Interviewer: The target is a BAH domain-containing protein from Streptophytina, possibly just one domain of it: MLYACGGVAVGDCVLMRPAESEKPPYVARVEKIEADHRNNVRVRVRWYYRPEESIGGRRQFHGAKELFLSDHYDVQSAHTIEGKCTVHSFKNYTKLENVGAEDYFCRFEYKAATGGFTPDRVAVYCKCEMPYNPDDLMVQCEGCKDWQVISAVLSCSAPLCCYSDDYKPLATLV

The starting binder is a nanobody of 113 residues: QVQLVESGGGLVQPGRSLRLSCAASGYTVSLYYNAWYRQAPGKQRELVASINGRGTTDYADSVKGRFTISRDNGKNTVYLQMNSLKPEDTAVYYCNVDWDEYWGQGTQVTVSS

Predicted complex (target, then binder):
């Protein structure tokens, strides 16, 4: 009944009861739903990892609502589902007018056994040369067209990118 | 590629015990859903026991209290301890990973007097 009623379907992203009550809920994509012969409903899920849950841990450029789509699957009782959520593409997330409690985003796939990412490189911005964190307020320099974190601009007597004619955006390993 | 190899089946008298093993390669058993199914001649395959990535176990009513699923992460192996065996437990037992995705070849368990 849960898998057919109340709006949970294959392909939906869901919040699931954490192992420890003080932890945030786990996030998963529902890959399969079946009732057994006793009408107990089970779901096969593909976990989204929070950066804190990954081998490499949370990096400075990871957004508060960032998740990694893992290659880690499991089977859970449908009763562990606490609600639905939306995991946006990075592009769509940055266009949201208001980020709600149920909104997340994903730009990386994550290999649980090795800690590897796909893509394994991302563009960097600002003179600090860090990937874009969507929680940071950024401005574009009119001179070099690169994006700067506002705190970096305000902490310097002049924006660094505006004085460098040879500045070029770089990529870094994730 | 994922490979599952069951062992530990055989012919035993009622009331005796067996332990089935499922040695896995190509994935890590502690991260995934693992299950034992069985199929008796002329019957459909049925779930016997399961353990998920969080360690939550579930058992068919017919085996509760007699069978125990467990795993050894260091050996990447899932076990089914079968105590107080009954003739009704006679079946081919299959190891399963990730729900319907990967299956072993099966091991025969025969319980007869």
């Amino acid at each position: 009944m849960l898998y057919a009623c109340g709006g949970v379907a294959v392909g939906d992203c869901v919040l699931m009861r954490p192992a420890e009550s003080e932890k945030p809920p786990y996030v998963a994509r529902v890959e399969k739903i079946e009732a057994d012969h006793r009408n107990n409903v089970r779901v096969r899920v593909r976990w989204y990892y929070r950066p804190e849950e990954s081998i490499g841990g949370r990096r400075q450029f990871h957004g508060a609502k960032e998740l990694f789509l893992s290659d880690h699957y499991d089977v859970q009782s449908a009763h562990t589902i606490e609600g639905k959520c939306t995991v946006h593409s990075f592009k769509n997330y940055t266009k949201l007018e208001n980020v709600g409690a149920e909104d997340y985003f994903c730009r990386f796939e994550y290999k649980a056994a090795t800690g590897g990412f796909t893509p394994d490189r991302v563009a960097v911005y600002c003179k600090c040369e860090m990937p874009y964190n969507p929680d940071d307020l950024m401005v574009q320099c009119e001179g070099c067209k690169d994006w700067q974190v506002i705190s970096a601009v305000l902490s310097c007597s002049a924006p660094l990118c505006c004085y460098s004619d040879d500045y070029k955006p770089l990529a870094t390993l994730v | 590629q994922v490979q599952l190899v069951e062992s530990g089946g055989g012919l035993v008298q009622p009331g005796r015990s067996l332990r089935l093993s499922c040695a896995a390669s190509g994935y890590t058993v502690s991260l995934y859903y693992n299950a034992w199914y069985r199929q008796a001649p002329g019957k459909q395959r049925e779930l016997v026991a399961s353990i998920n990535g969080r360690g939550t176990t579930d058992y068919a009513d017919s085996v509760k209290g007699r069978f125990t699923i467990s795993r050894d992460n260091g050996k990447n192996t899932v076990y089914l301890q079968m105590n107080s065996l009954k003739p009704e437990d006679t079946a081919v037992y299959y190891c399963n990973v990730d729900w319907d995705e990967y299956w072993g070849q099966g091991t025969q368990v025969t319980v007869s007097s």

What is the site like?

Designer: It includes a strand running from target Tyr73 to Ser77, helical His79 and Thr80, the aromatics Tyr26, Trp47 and Tyr49, and several arginines. All structures and outcomes here are computed rather than measured. Numbering runs sequentially along each chain, without an antibody scheme.

Interviewer: What does the binder replacement Trp99Glu do?

Designer: Trp99, in CDR3, has no assignable contacts, because the starting design lacks a reliable pose. The mutant scores far above the start and becomes the running best. Glu99 makes no steady target contact, so the cause is unclear. An acid may suit the nearby target Arg42 and Arg44 better than a bulky ring does.

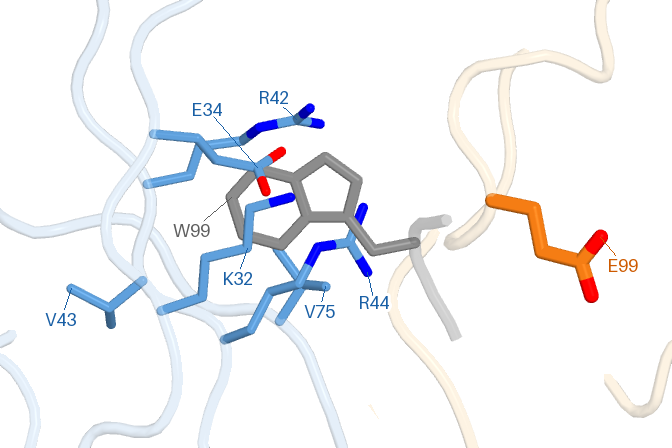
Trp99Glu near target Arg42, Arg44 and Val75, with the old side chain gray, the new one orange and target residues blue. Throughout, dashed lines are the polar contacts of just the one model drawn; some don't hold up in repeat predictions, and the text doesn't count them.

Interviewer: And Tyr33Gln, in CDR1?

Designer: Tyr33 rests against target Val75 and hydrogen-bonds through its backbone to Asp74. This mutant scores far below the running best, with no dependable placement on the target. Flexible glutamine probably cannot reproduce the fit of tyrosine's side chain.

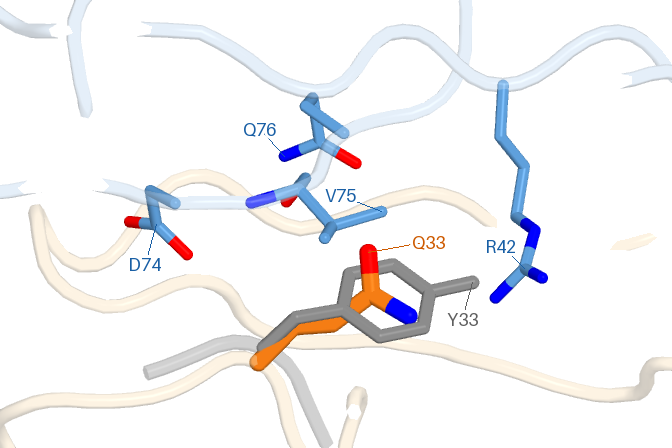
Tyr33Gln with target Arg42, Asp74, Val75 and Gln76.

Interviewer: What about Thr56Ile, in CDR2?

Designer: Thr56 hydrogen-bonds to the backbone of target Arg17 and lies against Arg17, Gln76 and Thr80. The mutant scores above the running best and takes its place. Ile56 touches Tyr26, Trp47, Gln76 and Thr80, with a backbone hydrogen bond to Gln76. Binder Asn52 also gains a hydrogen bond to Asp74, and binder Asp98 a salt bridge to Arg42. The larger, nonpolar side chain likely helps by reaching the target's aromatic rings.

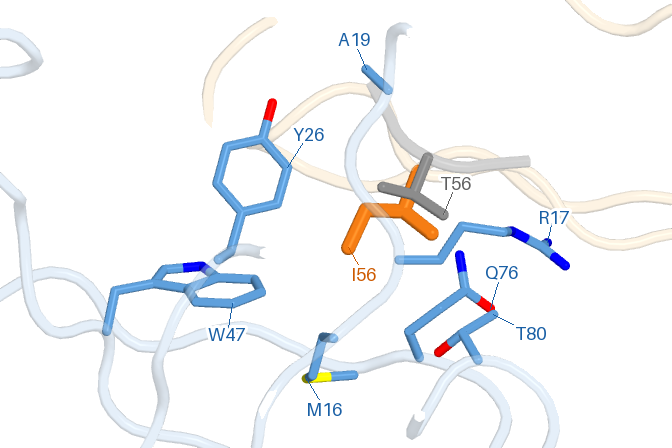
Thr56Ile among target Arg17, Tyr26, Trp47, Gln76 and Thr80.

Interviewer: How does Tyr33Phe fare?

Designer: Tyr33 now leans on target Val75 and Gln76. Removing its hydroxyl gives a mutant that scores far below the running best. Yet Phe33 keeps both contacts, adds Arg42 and makes a backbone hydrogen bond to Asp74, while binder Tyr37 gains a hydrogen bond to Arg42. The contacts don't explain the drop, though it suggests that a ring alone is insufficient.

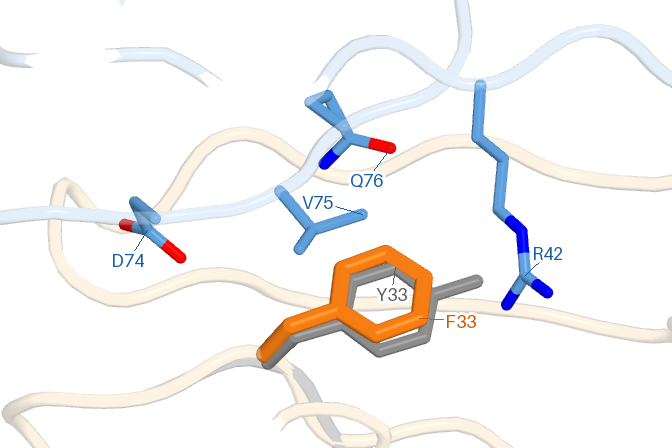
Tyr33Phe beside target Arg42, Asp74, Val75 and Gln76.

Interviewer: What happens with Asp58Tyr?

Designer: Asp58, in CDR2, forms a salt bridge with target Arg17 and both touches and hydrogen-bonds to Ser77. The mutant scores about level with the running best, so it isn't kept. Tyr58 lies against Ser77 and His79. Binder Tyr33 regains its backbone bond to Asp74, while binder Asn52 loses its hydrogen bond to that residue. Ring packing may compensate for the missing polar contacts.

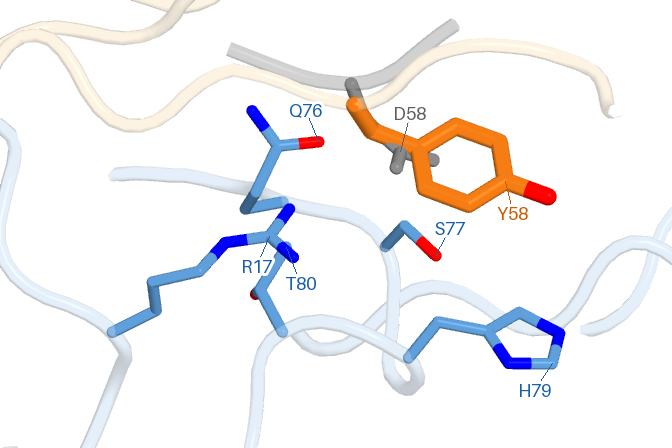
Asp58Tyr with target Arg17, Ser77, His79 and Thr80.

Interviewer: And Asn52Phe, in the same loop?

Designer: Asn52 sits against target Asp74 and hydrogen-bonds to it and to the backbone of Val75. With phenylalanine, the design scores far below the running best, and its pose is uncertain. The ring cannot make those hydrogen bonds and may be too large to fit against the strand.

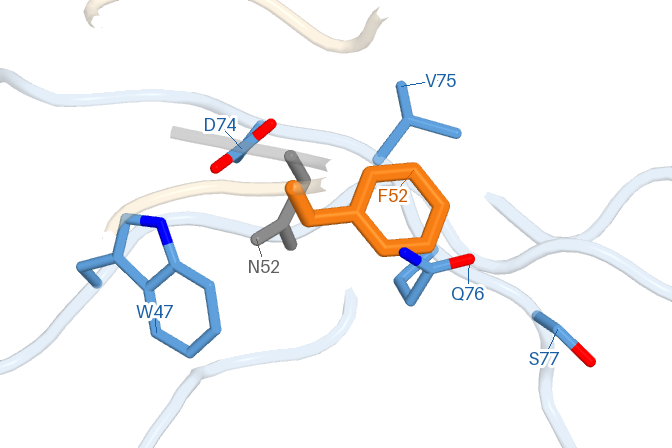
Asn52Phe, laid onto the earlier design's pose, near target Trp47, Asp74, Val75 and Gln76.

Interviewer: What does Arg54Ser change?

Designer: Arg54, also in CDR2, lies against target Tyr26, Trp47 and Tyr49, forms a salt bridge with Glu53, and hydrogen-bonds through its backbone to Tyr26. The mutant scores far below the running best, and no trustworthy pose emerges. Arginine can lay its flat, positive tip against aromatic rings while pairing with an acid. Serine presumably lacks both the reach and the charge needed.

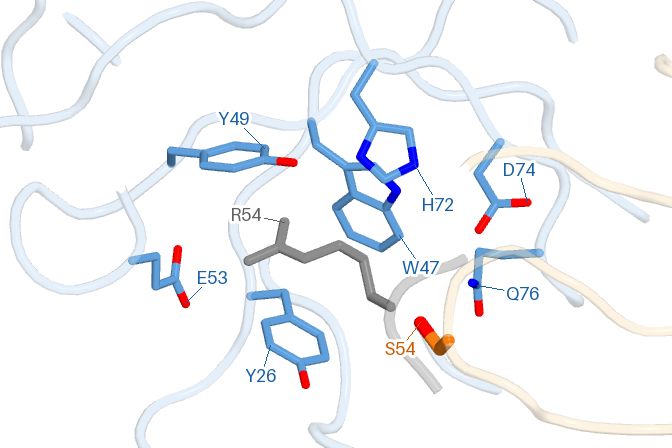
Arg54Ser with target Tyr26, Trp47, Tyr49 and Glu53.

Interviewer: What about its neighbor, with Gly53Asn?

Designer: Binder Gly53 makes a backbone hydrogen bond to target Asp74. Adding a side chain yields a mutant that scores far below the running best and has no settled placement. Glycine may allow a close approach, or a backbone turn, that asparagine disturbs.

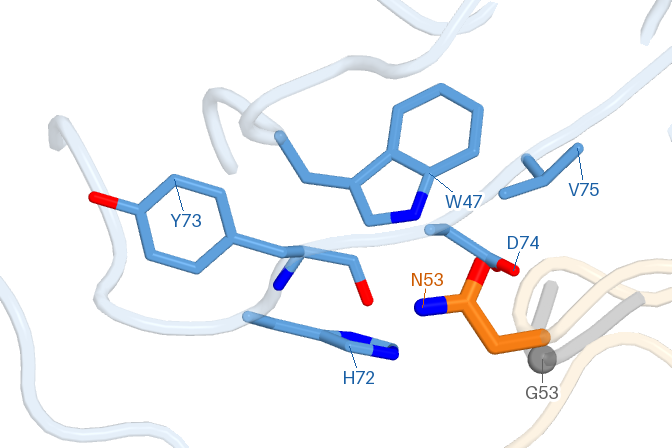
Gly53Asn, laid onto the earlier design's pose, near target Trp47, Tyr73, Asp74 and Val75.

Interviewer: How about Asn34Val, in CDR1?

Designer: Asn34 has no persistent contact with the target. The mutant scores above the running best, so Val34 is carried forward with Glu99 and Ile56. Valine makes no steady contact either, but binder Tyr33 recovers its backbone bond to Asp74, while binder Asn52 loses its hydrogen bond there. The benefit is probably indirect: valine favors an extended backbone and might steady its neighbor Tyr33.

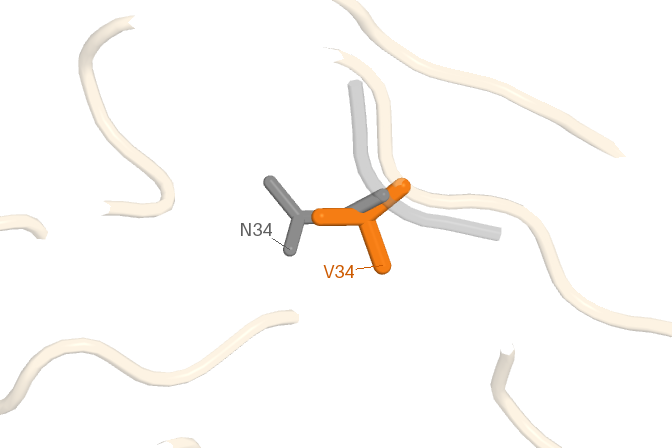
Asn34Val, with no target residue close enough to be drawn.

Interviewer: And Ile51Lys?

Designer: Ile51, in CDR2, only grazes target Gln76. The lysine mutant scores far below the running best. Lys51 has no lasting target contact, and the binder loses Tyr33's backbone bond to Asp74, Ser50's hydrogen bond to Gln76 and Asp58's packing against Ser77. This position usually points into a nanobody's core, so a charge may unsettle the loop.

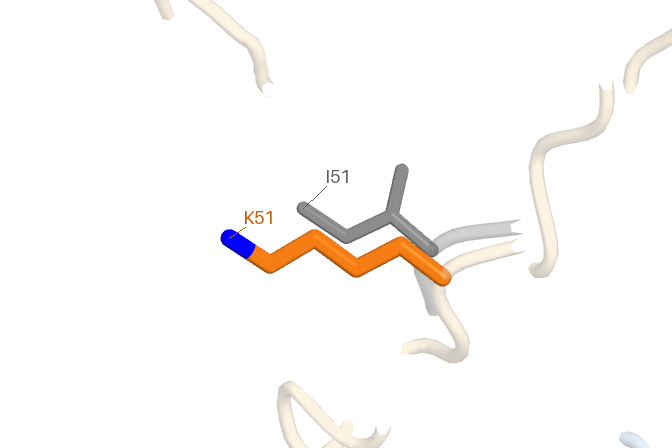
Ile51Lys, with the old binder laid onto the new pose and no target residue close enough to be drawn.

Interviewer: What does Tyr33Glu do?

Designer: Tyr33 has its backbone bond to target Asp74 and rests on Val75 and Gln76. This mutant scores far below the running best. Glu33 keeps the backbone bond and forms a salt bridge with Arg42, but the packing disappears. So do binder Asp58's salt bridge to Arg17 and binder Arg45's backbone bond to Arg38. Taken with glutamine and phenylalanine, this suggests the position needs tyrosine's ring and hydroxyl together.

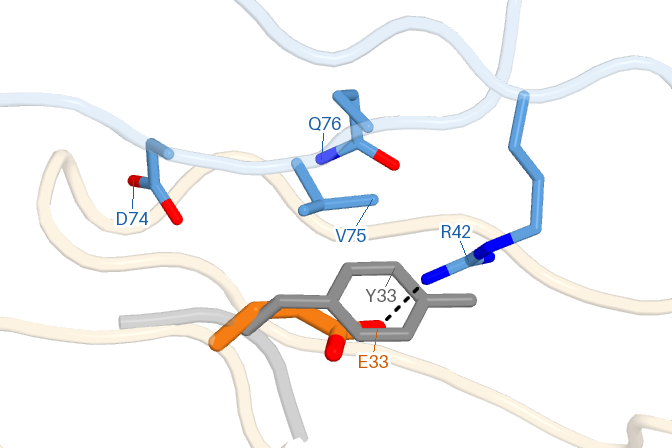
Tyr33Glu near target Arg42, Asp74, Val75 and Gln76.

Interviewer: What about Thr57Val, in CDR2?

Designer: Thr57 hydrogen-bonds to target Arg17 through its own backbone. The mutant scores about the same as the running best, which stays in place. Val57 keeps that bond. In the binder's framework, Glu46 gains a salt bridge to target Arg38 as Arg45 loses its backbone bond there. A similarly shaped side chain is likely tolerated because the backbone makes the contact.

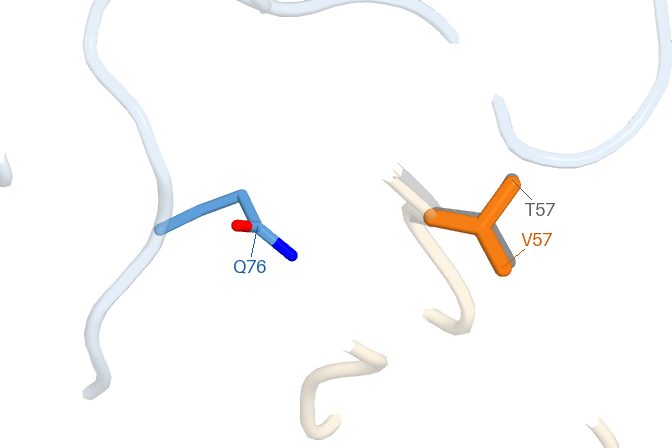
Thr57Val beside target Gln76.

Interviewer: And Tyr32Phe, in CDR1?

Designer: Tyr32 just brushes target His72, Tyr73 and Asp74. Without its hydroxyl, the design scores far below the running best. Phe32 makes no steady contact. Binder Arg54 gains a hydrogen bond to the backbone of Tyr48, but binder Tyr33 and Arg45 lose their backbone bonds to Asp74 and Arg38. The hydroxyl may help position CDR1, although such light contacts don't account for so large a drop.

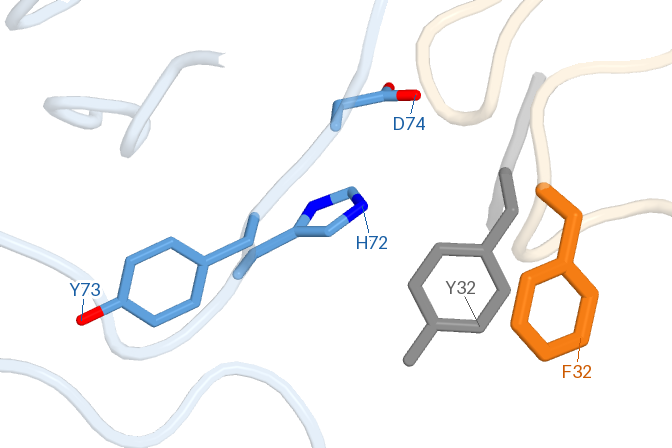
Tyr32Phe with target His72, Tyr73 and Asp74.

Interviewer: How does Asp58Asn compare?

Designer: Asp58 now pairs with target Arg17, hydrogen-bonds to Ser77 and His79, and touches Ser77 and Thr80. The mutant scores far below the running best and cannot be placed with confidence. Lost charge isn't a full explanation, since uncharged tyrosine holds level on the earlier design. Perhaps asparagine gives up the salt bridge without offering a ring's packing in exchange.

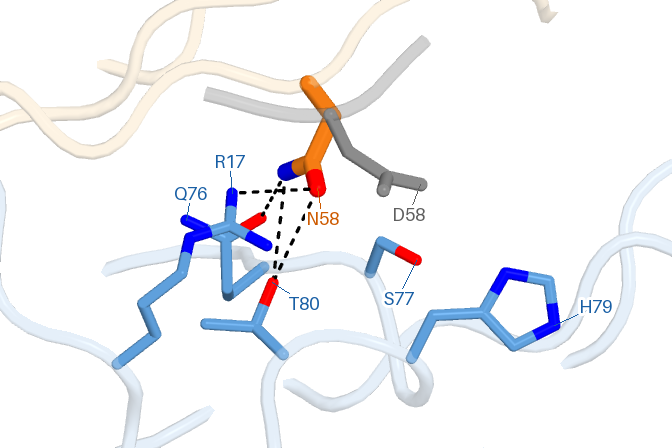
Asp58Asn among target Arg17, Ser77, His79 and Thr80.

Interviewer: What happens with Ile56Asn?

Designer: Ile56 nestles against target Tyr26, Trp47, Gln76 and Thr80, and its backbone bonds to Gln76. Asparagine gives a mutant that scores below the running best. Asn56 touches only Gln76. Binder Tyr33 loses its Asp74 bond and Gln76 packing, and binder Arg45 its Arg38 bond. New links form from binder Asn52 to Gln76, Arg54 to the Tyr48 backbone and Glu99 to Arg44, but apparently don't compensate. As with threonine, a polar side chain seems less suited to this aromatic patch.

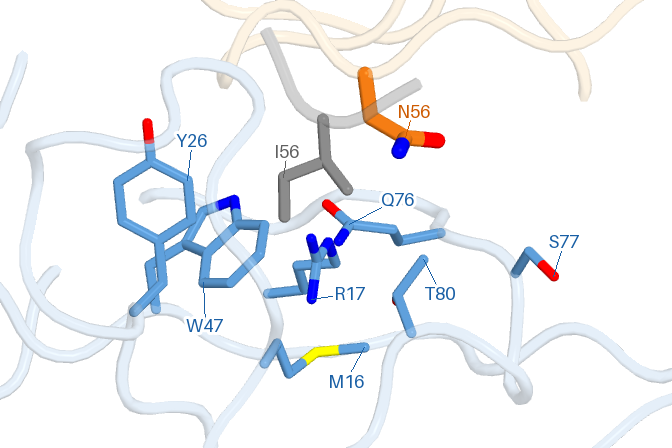
Ile56Asn with target Tyr26, Trp47, Gln76 and Thr80.

Interviewer: And Asn52Thr?

Designer: Asn52 sits against target Asp74 and hydrogen-bonds to the backbone of Val75. The threonine mutant scores far below the running best, with no reliable pose. Since neither a large ring nor a small polar group substitutes, the length and geometry of asparagine's amide probably matter.

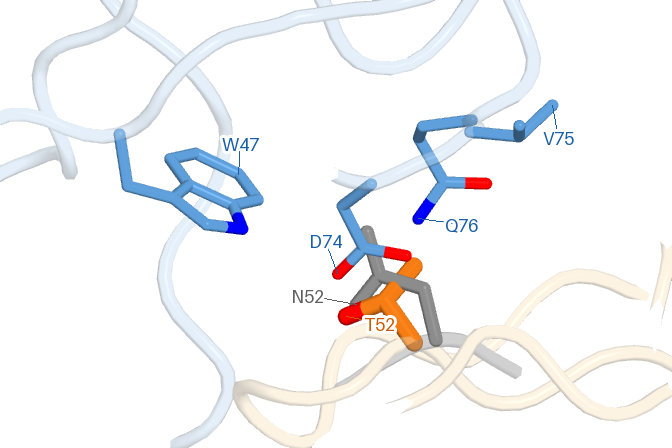
Asn52Thr near target Trp47, Asp74, Val75 and Gln76.

Interviewer: Which design is best overall?

Designer: The one carrying Trp99Glu, Thr56Ile and Asn34Val, which scores far above the start and has a confidently predicted interface: QVQLVESGGGLVQPGRSLRLSCAASGYTVSLYYVAWYRQAPGKQRELVASINGRGITDYADSVKGRFTISRDNGKNTVYLQMNSLKPEDTAVYYCNVDEDEYWGQGTQVTVSS

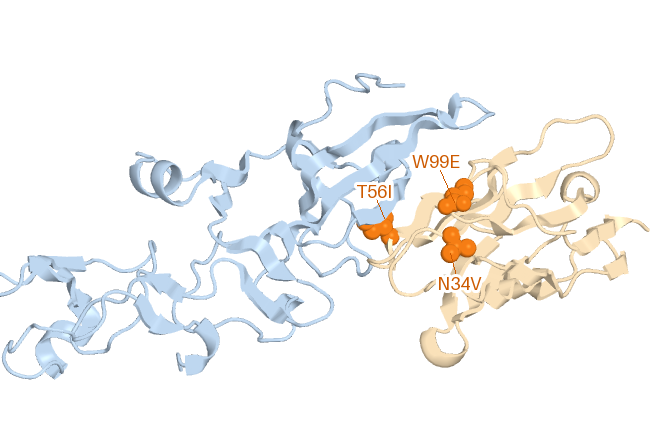
The final complex, with the target pale blue, the binder pale orange and side chains that differ from the start as orange spheres.

Interviewer: So what does this target want from a binder?

Designer: The predictions favor an interface led by CDR2. Binder Asn52 and Gly53 fit closely along target Asp74 and Val75, with Ser50 bonding to Gln76. Long, positive Arg54 spans the aromatic patch and meets Glu53, while nonpolar Ile56 covers Tyr26 and Trp47. Position 58 suits aspartate facing Arg17, though tyrosine is tolerated, and position 57 accepts threonine or valine.

In CDR1, they favor tyrosines at 32 and 33. Further contacts, not tested by replacement, come from binder Asp98 pairing with target Arg44, and from the backbones of binder Leu31 at His72, Gln44 at Arg38, and Arg45 at His37 and Arg38. Glu99, Val34 and Ile51 are favored despite little direct contact.

The predictions argue against tryptophan at 99, a charge at 51, a side chain at 53, shortening Arg54 and polar residues at 56. Even conservative replacements at 32, 33, 52 and 58 are costly, and a new salt bridge alone doesn't ensure stronger predicted binding.